The target is a RiboL-PSP-HEPN domain-containing protein from Limnothrix.

Target sequence: MQIQSDLARYICIRIAGLIETTVRDFYTEYAESKSTQNVAKYVGHKLEKFQNPDMNKLKMLATEFSESWGQELEELEEIDRLAVTSIVKTRHSIAHGGDTSISLAIVEAYYKRVLKVLLVIQNQCDITEG

Starting minibinder sequence: SSILDKFPPKVRKYVISVPGISRMFSILLGKMESGEVTVEDVEEVIEIVKADEYGDEAMTEKVLKELEEELEKLKERDAAASQ

All structures here are predictions, and each effect on binding is judged from the computed interface rather than measured.

## Design 1: I21P

The mutation I21P, in binder helix 2, is predicted to be deleterious. Ile21 rests against target Tyr111, and proline additionally reaches Ile11, Arg14 and Ile15, but binder Ser22 loses its hydrogen bond to Tyr111. Proline lacks an amide hydrogen and may distort the helix enough to outweigh the added contact. The starting sequence remains the incumbent, the best design so far.

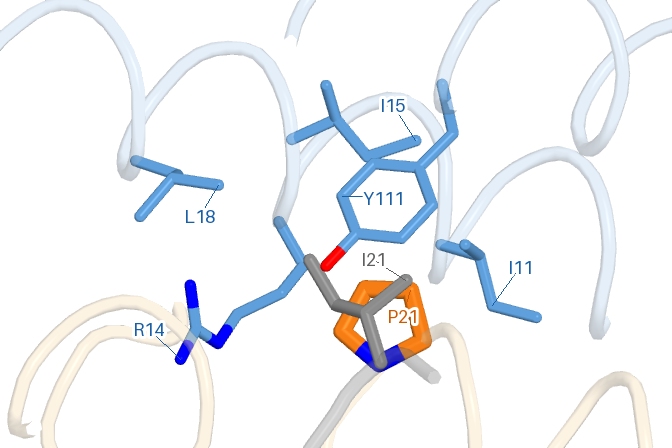
I21P with target Ile11, Arg14, Ile15 and Tyr111, showing the old side chain in gray, the new one in orange and target residues in blue. Here and below, any dashes link polar atoms that lie close in one sampled model; the discussion ignores those that don't recur across predictions.

## Design 2: L28V

With L28V in helix 2, the design is expected to be a weaker binder than the incumbent. Valine retains the contacts of leucine with target Leu7 and Leu104, yet the hydrogen bond from binder Ser22 to target Tyr111 again disappears. The shorter, β-branched side chain may fill this hydrophobic patch less well.

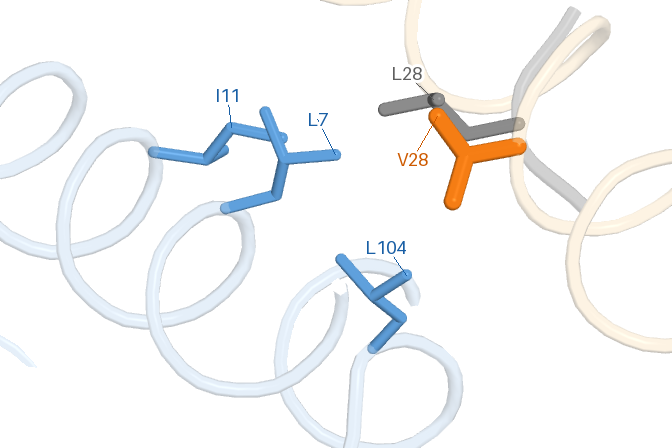
L28V beside target Leu7, Ile11 and Leu104.

## Design 3: V63W

V63W, in helix 4, is predicted to be strongly deleterious. Both side chains lie against target Asp6, Leu7 and Tyr10, so the indole finds no new partner. Distant interactions are lost, including the salt bridge between binder Lys10 and target Glu29, suggesting that the extra bulk disturbs how the binder is seated.

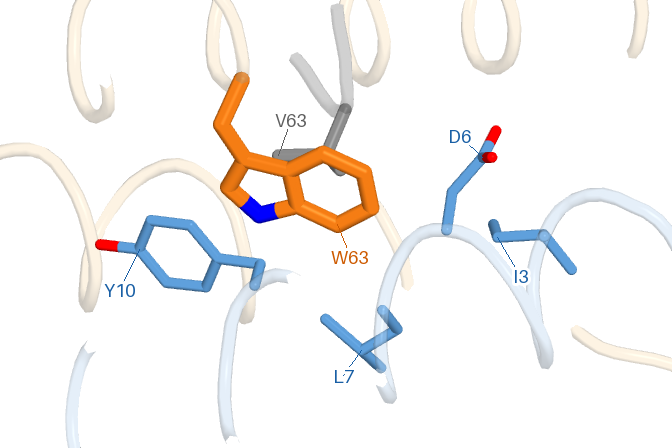
V63W among target Ile3, Asp6, Leu7 and Tyr10.

## Design 4: L67N

The helix 4 mutation L67N is expected to give a weaker binder. Leu67 covers target Ile3 and Leu7, whereas asparagine only grazes Leu7, and binder Glu66 also loses touch with Ile3. A small polar amide is probably a poor partner for this aliphatic surface.

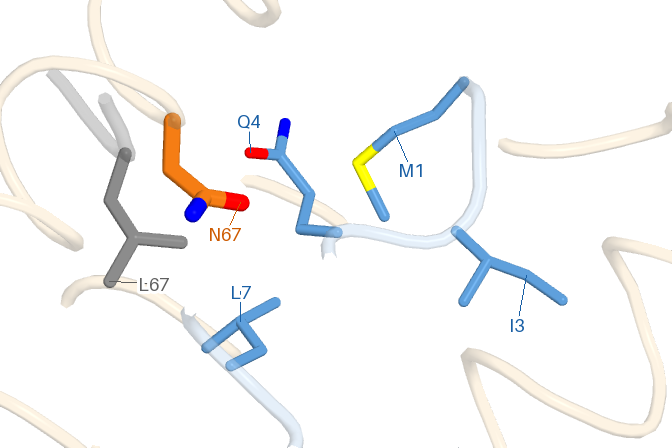
L67N near target Met1, Ile3, Gln4 and Leu7.

## Design 5: V18I

V18I, in helix 2, is predicted to be beneficial, and this design becomes the incumbent. Val18 makes only marginal contact with target Arg14, while Ile18 meets target Leu115 and forms a backbone hydrogen bond to Tyr111. The larger hydrophobic side chain plausibly settles this segment against the target, although binder Leu4 gives up its own contact with Leu115.

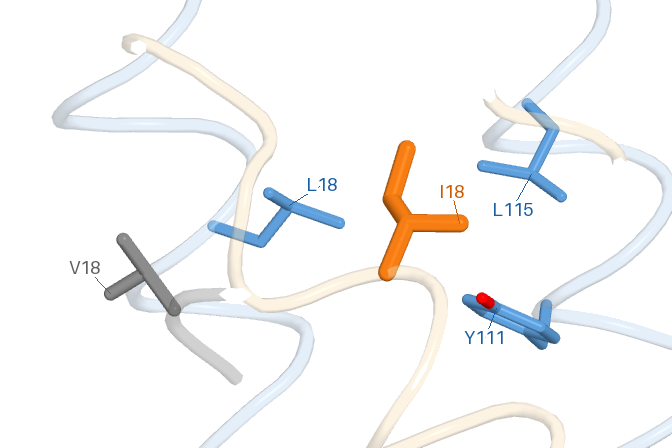
V18I with target Leu18, Tyr111 and Leu115, the old binder superimposed on the new pose.

## Design 6: Y14N and V15A

Together, Y14N and V15A in helix 2 are predicted to be deleterious. Binder Tyr14 lies along target Asp25 and Phe26 and hydrogen bonds to Glu29, but asparagine merely brushes Asp25. Ala15 exchanges the valine's contact with target Thr22 for a faint one with Leu18. Both mutations remove contact surface, and this design alone cannot apportion the penalty.

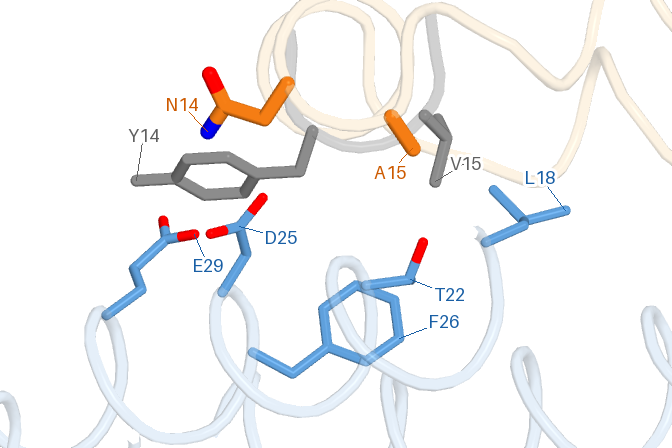
Y14N and V15A facing target Leu18, Thr22, Asp25, Phe26 and Glu29.

## Design 7: Y14N and E66D

Pairing Y14N with E66D in helix 4 yields what is expected to be a much weaker binder. Asn14 again forfeits the tyrosine's packing and hydrogen bond, and binder Ile18 loses its backbone bond to target Tyr111. Asp66, like the glutamate, touches target Ile3 and sits against the similarly charged Asp6, so its own contacts do not explain the larger decline.

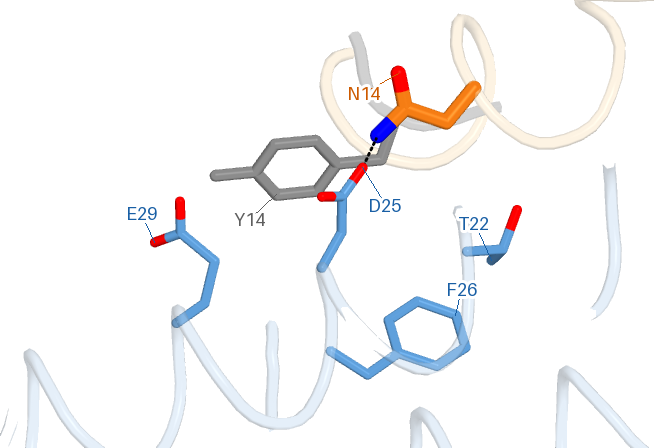
Y14N with target Thr22, Asp25, Phe26 and Glu29.

## Design 8: Y14N

On its own, Y14N is predicted to be deleterious. Contacts with target Asp25, Phe26 and Glu29 dwindle to a light touch on Asp25, presumably because asparagine lacks the reach and surface of the aromatic ring. Y14N could therefore account for the outcome of design 6, while the steeper fall in design 7 suggests an added cost from E66D in that background.

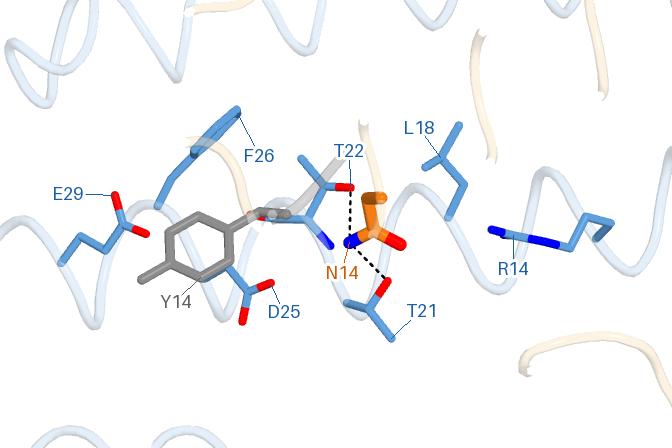
Y14N amid target Leu18, Thr22, Asp25, Phe26 and Glu29.

## Design 9: V15A and L74V

The combination of V15A in helix 2 and L74V in helix 4 is expected to make a stronger binder, and both pass into the incumbent. Whereas Val15 contacts target Thr22, Ala15 sits against Leu18 and makes a backbone hydrogen bond to Tyr111. The pose shifts: binder Lys6 gains a backbone hydrogen bond to target Gln122, and binder Lys10 loses its salt bridge with Glu29.

Position 74 has no persistent target contact with either side chain. A closer approach permitted by alanine is thus a plausible explanation, but neither mutation is tested alone.

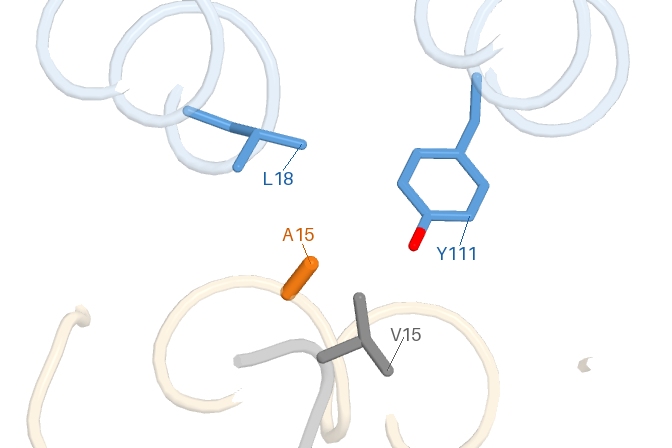
V15A with target Leu18 and Tyr111, the old binder superimposed on the new pose.

## Design 10: P19E

P19E, in helix 2, is predicted to be beneficial and is carried forward. Pro19 simply leans on target Tyr111, while glutamate keeps that contact and adds a hydrogen bond. Nearby, binder Ile18 gains contact with target Leu18, and binder Ile21 with target Tyr10. A carboxylate is a good acceptor for a tyrosine hydroxyl, and removing proline may also relax the helix.

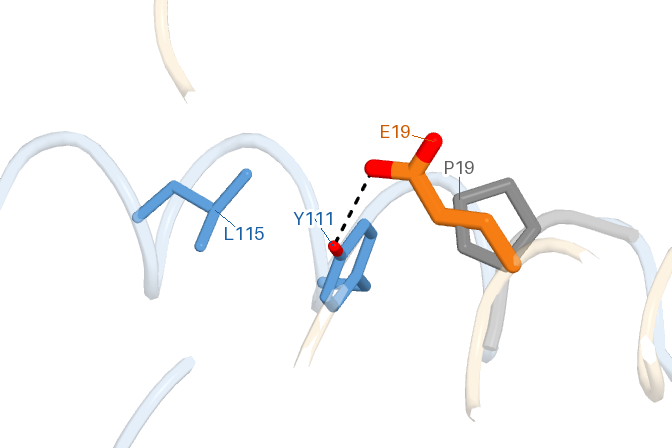
P19E beside target Tyr111 and Leu115.

## Design 11: D52R and E66M

A weaker binder is expected from D52R, in the loop after helix 3, combined with E66M. Binder Asp52 hydrogen bonds to target Tyr10 and forms a salt bridge with Arg14, whereas arginine makes no lasting contact. Met66 keeps target Ile3 and Asp6, adds Leu7 and removes a like-charge pairing. Since those changes look benign, the charge reversal beside Arg14 is the likelier cause, though it is not isolated.

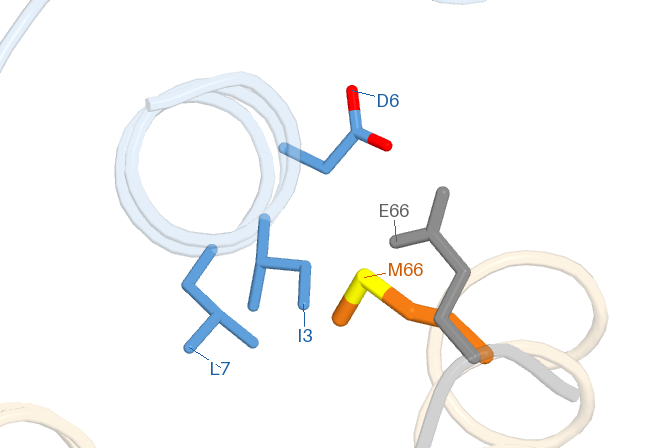
E66M against target Ile3, Asp6 and Leu7.

## Design 12: Y54E and G55P

The loop mutations Y54E and G55P are predicted to be neutral together, leaving the incumbent unchanged. Tyr54 rests on target Arg14, which glutamate scarcely reaches, and position 55 only skims target Tyr10 as either glycine or proline. These positions appear peripheral, and the new negative charge forms no salt bridge.

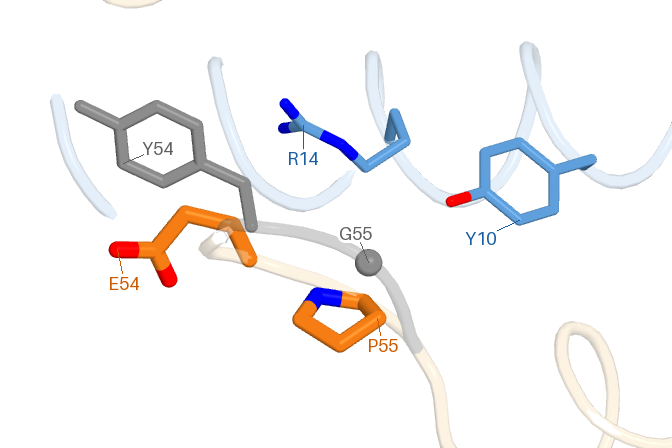
Y54E and G55P near target Tyr10 and Arg14.

## Design 13: K6F and Y14M

With K6F in helix 1 and Y14M in helix 2, the predicted effect is neutral, and neither is retained. Phe6 preserves the contact with target Leu119 and the backbone hydrogen bond to Gln122, which requires no particular side chain. In the current pose, binder Tyr14 lies against target Gly17 and Leu18. Methionine keeps Leu18, reaches Thr21 and makes a backbone hydrogen bond to target Arg14, apparently an even exchange.

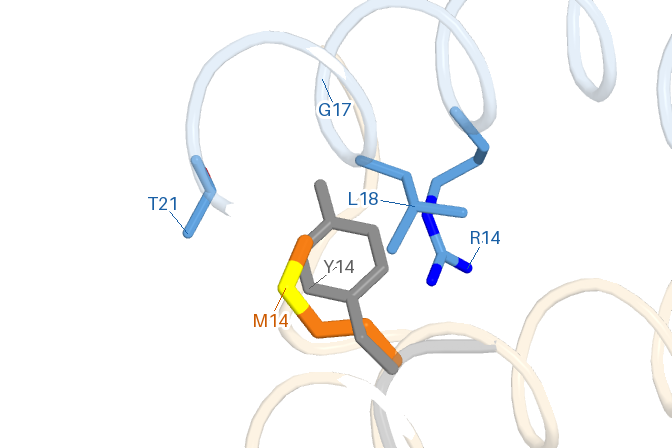
Y14M with target Arg14, Gly17, Leu18 and Thr21.

## Design 14: V49W

V49W, in helix 3, is predicted to be deleterious. Tryptophan, like valine, contacts only target Tyr10, and binder Val63 now loses its contact with that ring. As in design 3, the space around Tyr10 seems too confined for an indole.

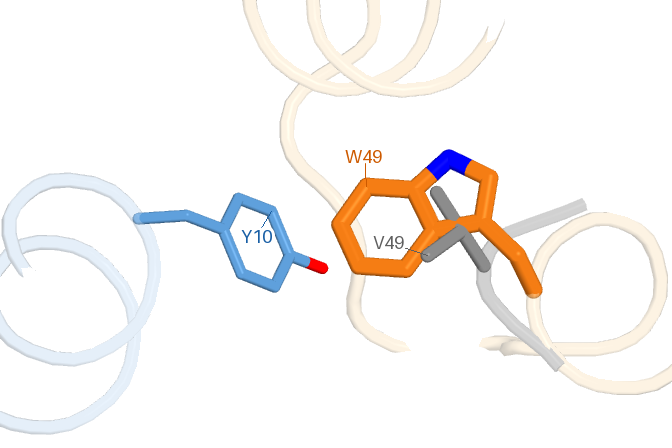
V49W beside target Tyr10.

## Design 15: I18G and F25Y

The design carrying I18G and F25Y, both in helix 2, is expected to be a far weaker binder. Ile18 nestles among target Arg14, Ile15, Leu18 and Tyr111, none of which glycine holds. Phe25 covers target Leu7, Tyr10 and Ile11, whereas tyrosine lies against Leu104 and Ala105. Hydrogen bonds from binder Ser17 and Glu19 also vanish. Glycine may leave a cavity and loosen the helix, and the new hydroxyl may resist burial, but the effects cannot be separated.

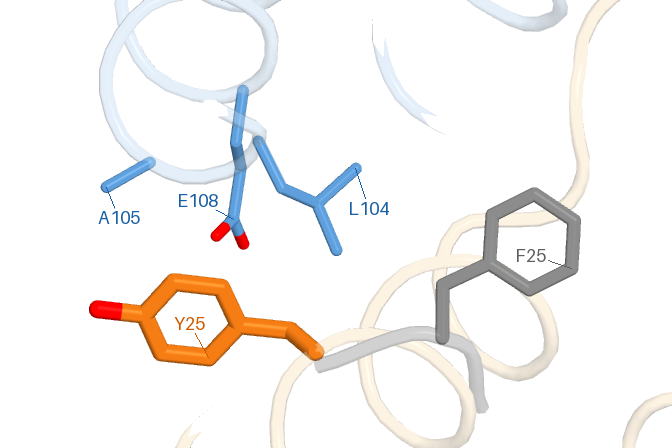
F25Y with target Leu104, Ala105 and Glu108, the old binder superimposed on the new pose.

## Design 16: M59L

M59L, in helix 4, is predicted to be neutral, so the incumbent stands. Leucine maintains the methionine's contacts with target Arg9, Tyr10 and Ile13 but not Asp6. Despite some lost packing elsewhere, a hydrophobic side chain of similar size appears sufficient here.

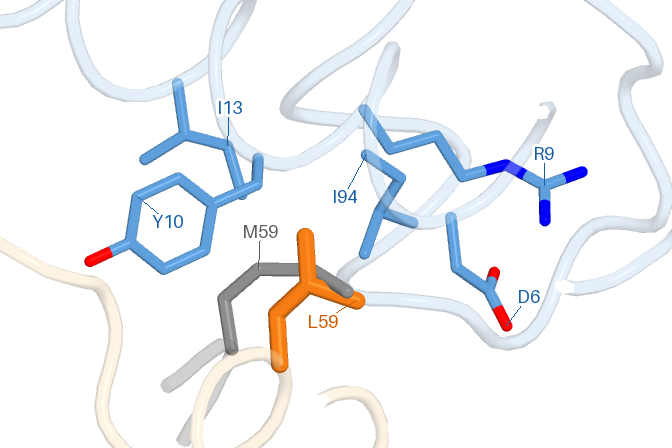
M59L among target Asp6, Arg9, Tyr10 and Ile13.

## The final design and the target's preferences

The best of the series is design 10, which carries V15A, V18I, P19E and L74V. It is expected to be a much stronger binder than the starting sequence, and its interface is predicted with confidence.

Final sequence: SSILDKFPPKVRKYAISIEGISRMFSILLGKMESGEVTVEDVEEVIEIVKADEYGDEAMTEKVLKELEEELEKVKERDAAASQ

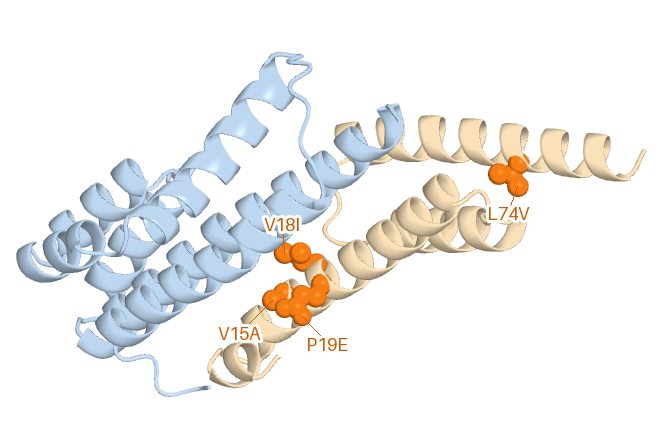
The final complex, with the target in pale blue, the binder in pale orange and side chains that differ from the start as orange spheres.

The predictions favor a hydrophobic face on binder helix 2, with Ile18 set among target Ile15, Leu18 and Tyr111, and binder Ile21 and Phe25 over target Tyr10 and Ile11. Alanine at position 15 is favored in the company of L74V, and position 14 appears to need a sizeable side chain such as tyrosine or methionine. On helices 3 and 4, the preferred residues are compact valines at 49 and 63, methionine or leucine at 59, and leucine at 67. The favored polar partners are binder Glu19 for target Tyr111 and binder Asp52 for target Tyr10 and Arg14, while binder positions 6, 54 and 55 seem more permissive.

The predictions disfavor tryptophan beside target Tyr10, proline at binder position 21, valine at 28 and asparagine at 14 or 67. On the less direct evidence of paired mutations, they also argue against glycine at 18, tyrosine at 25, aspartate at 66 and a positive charge at 52, opposite target Arg14.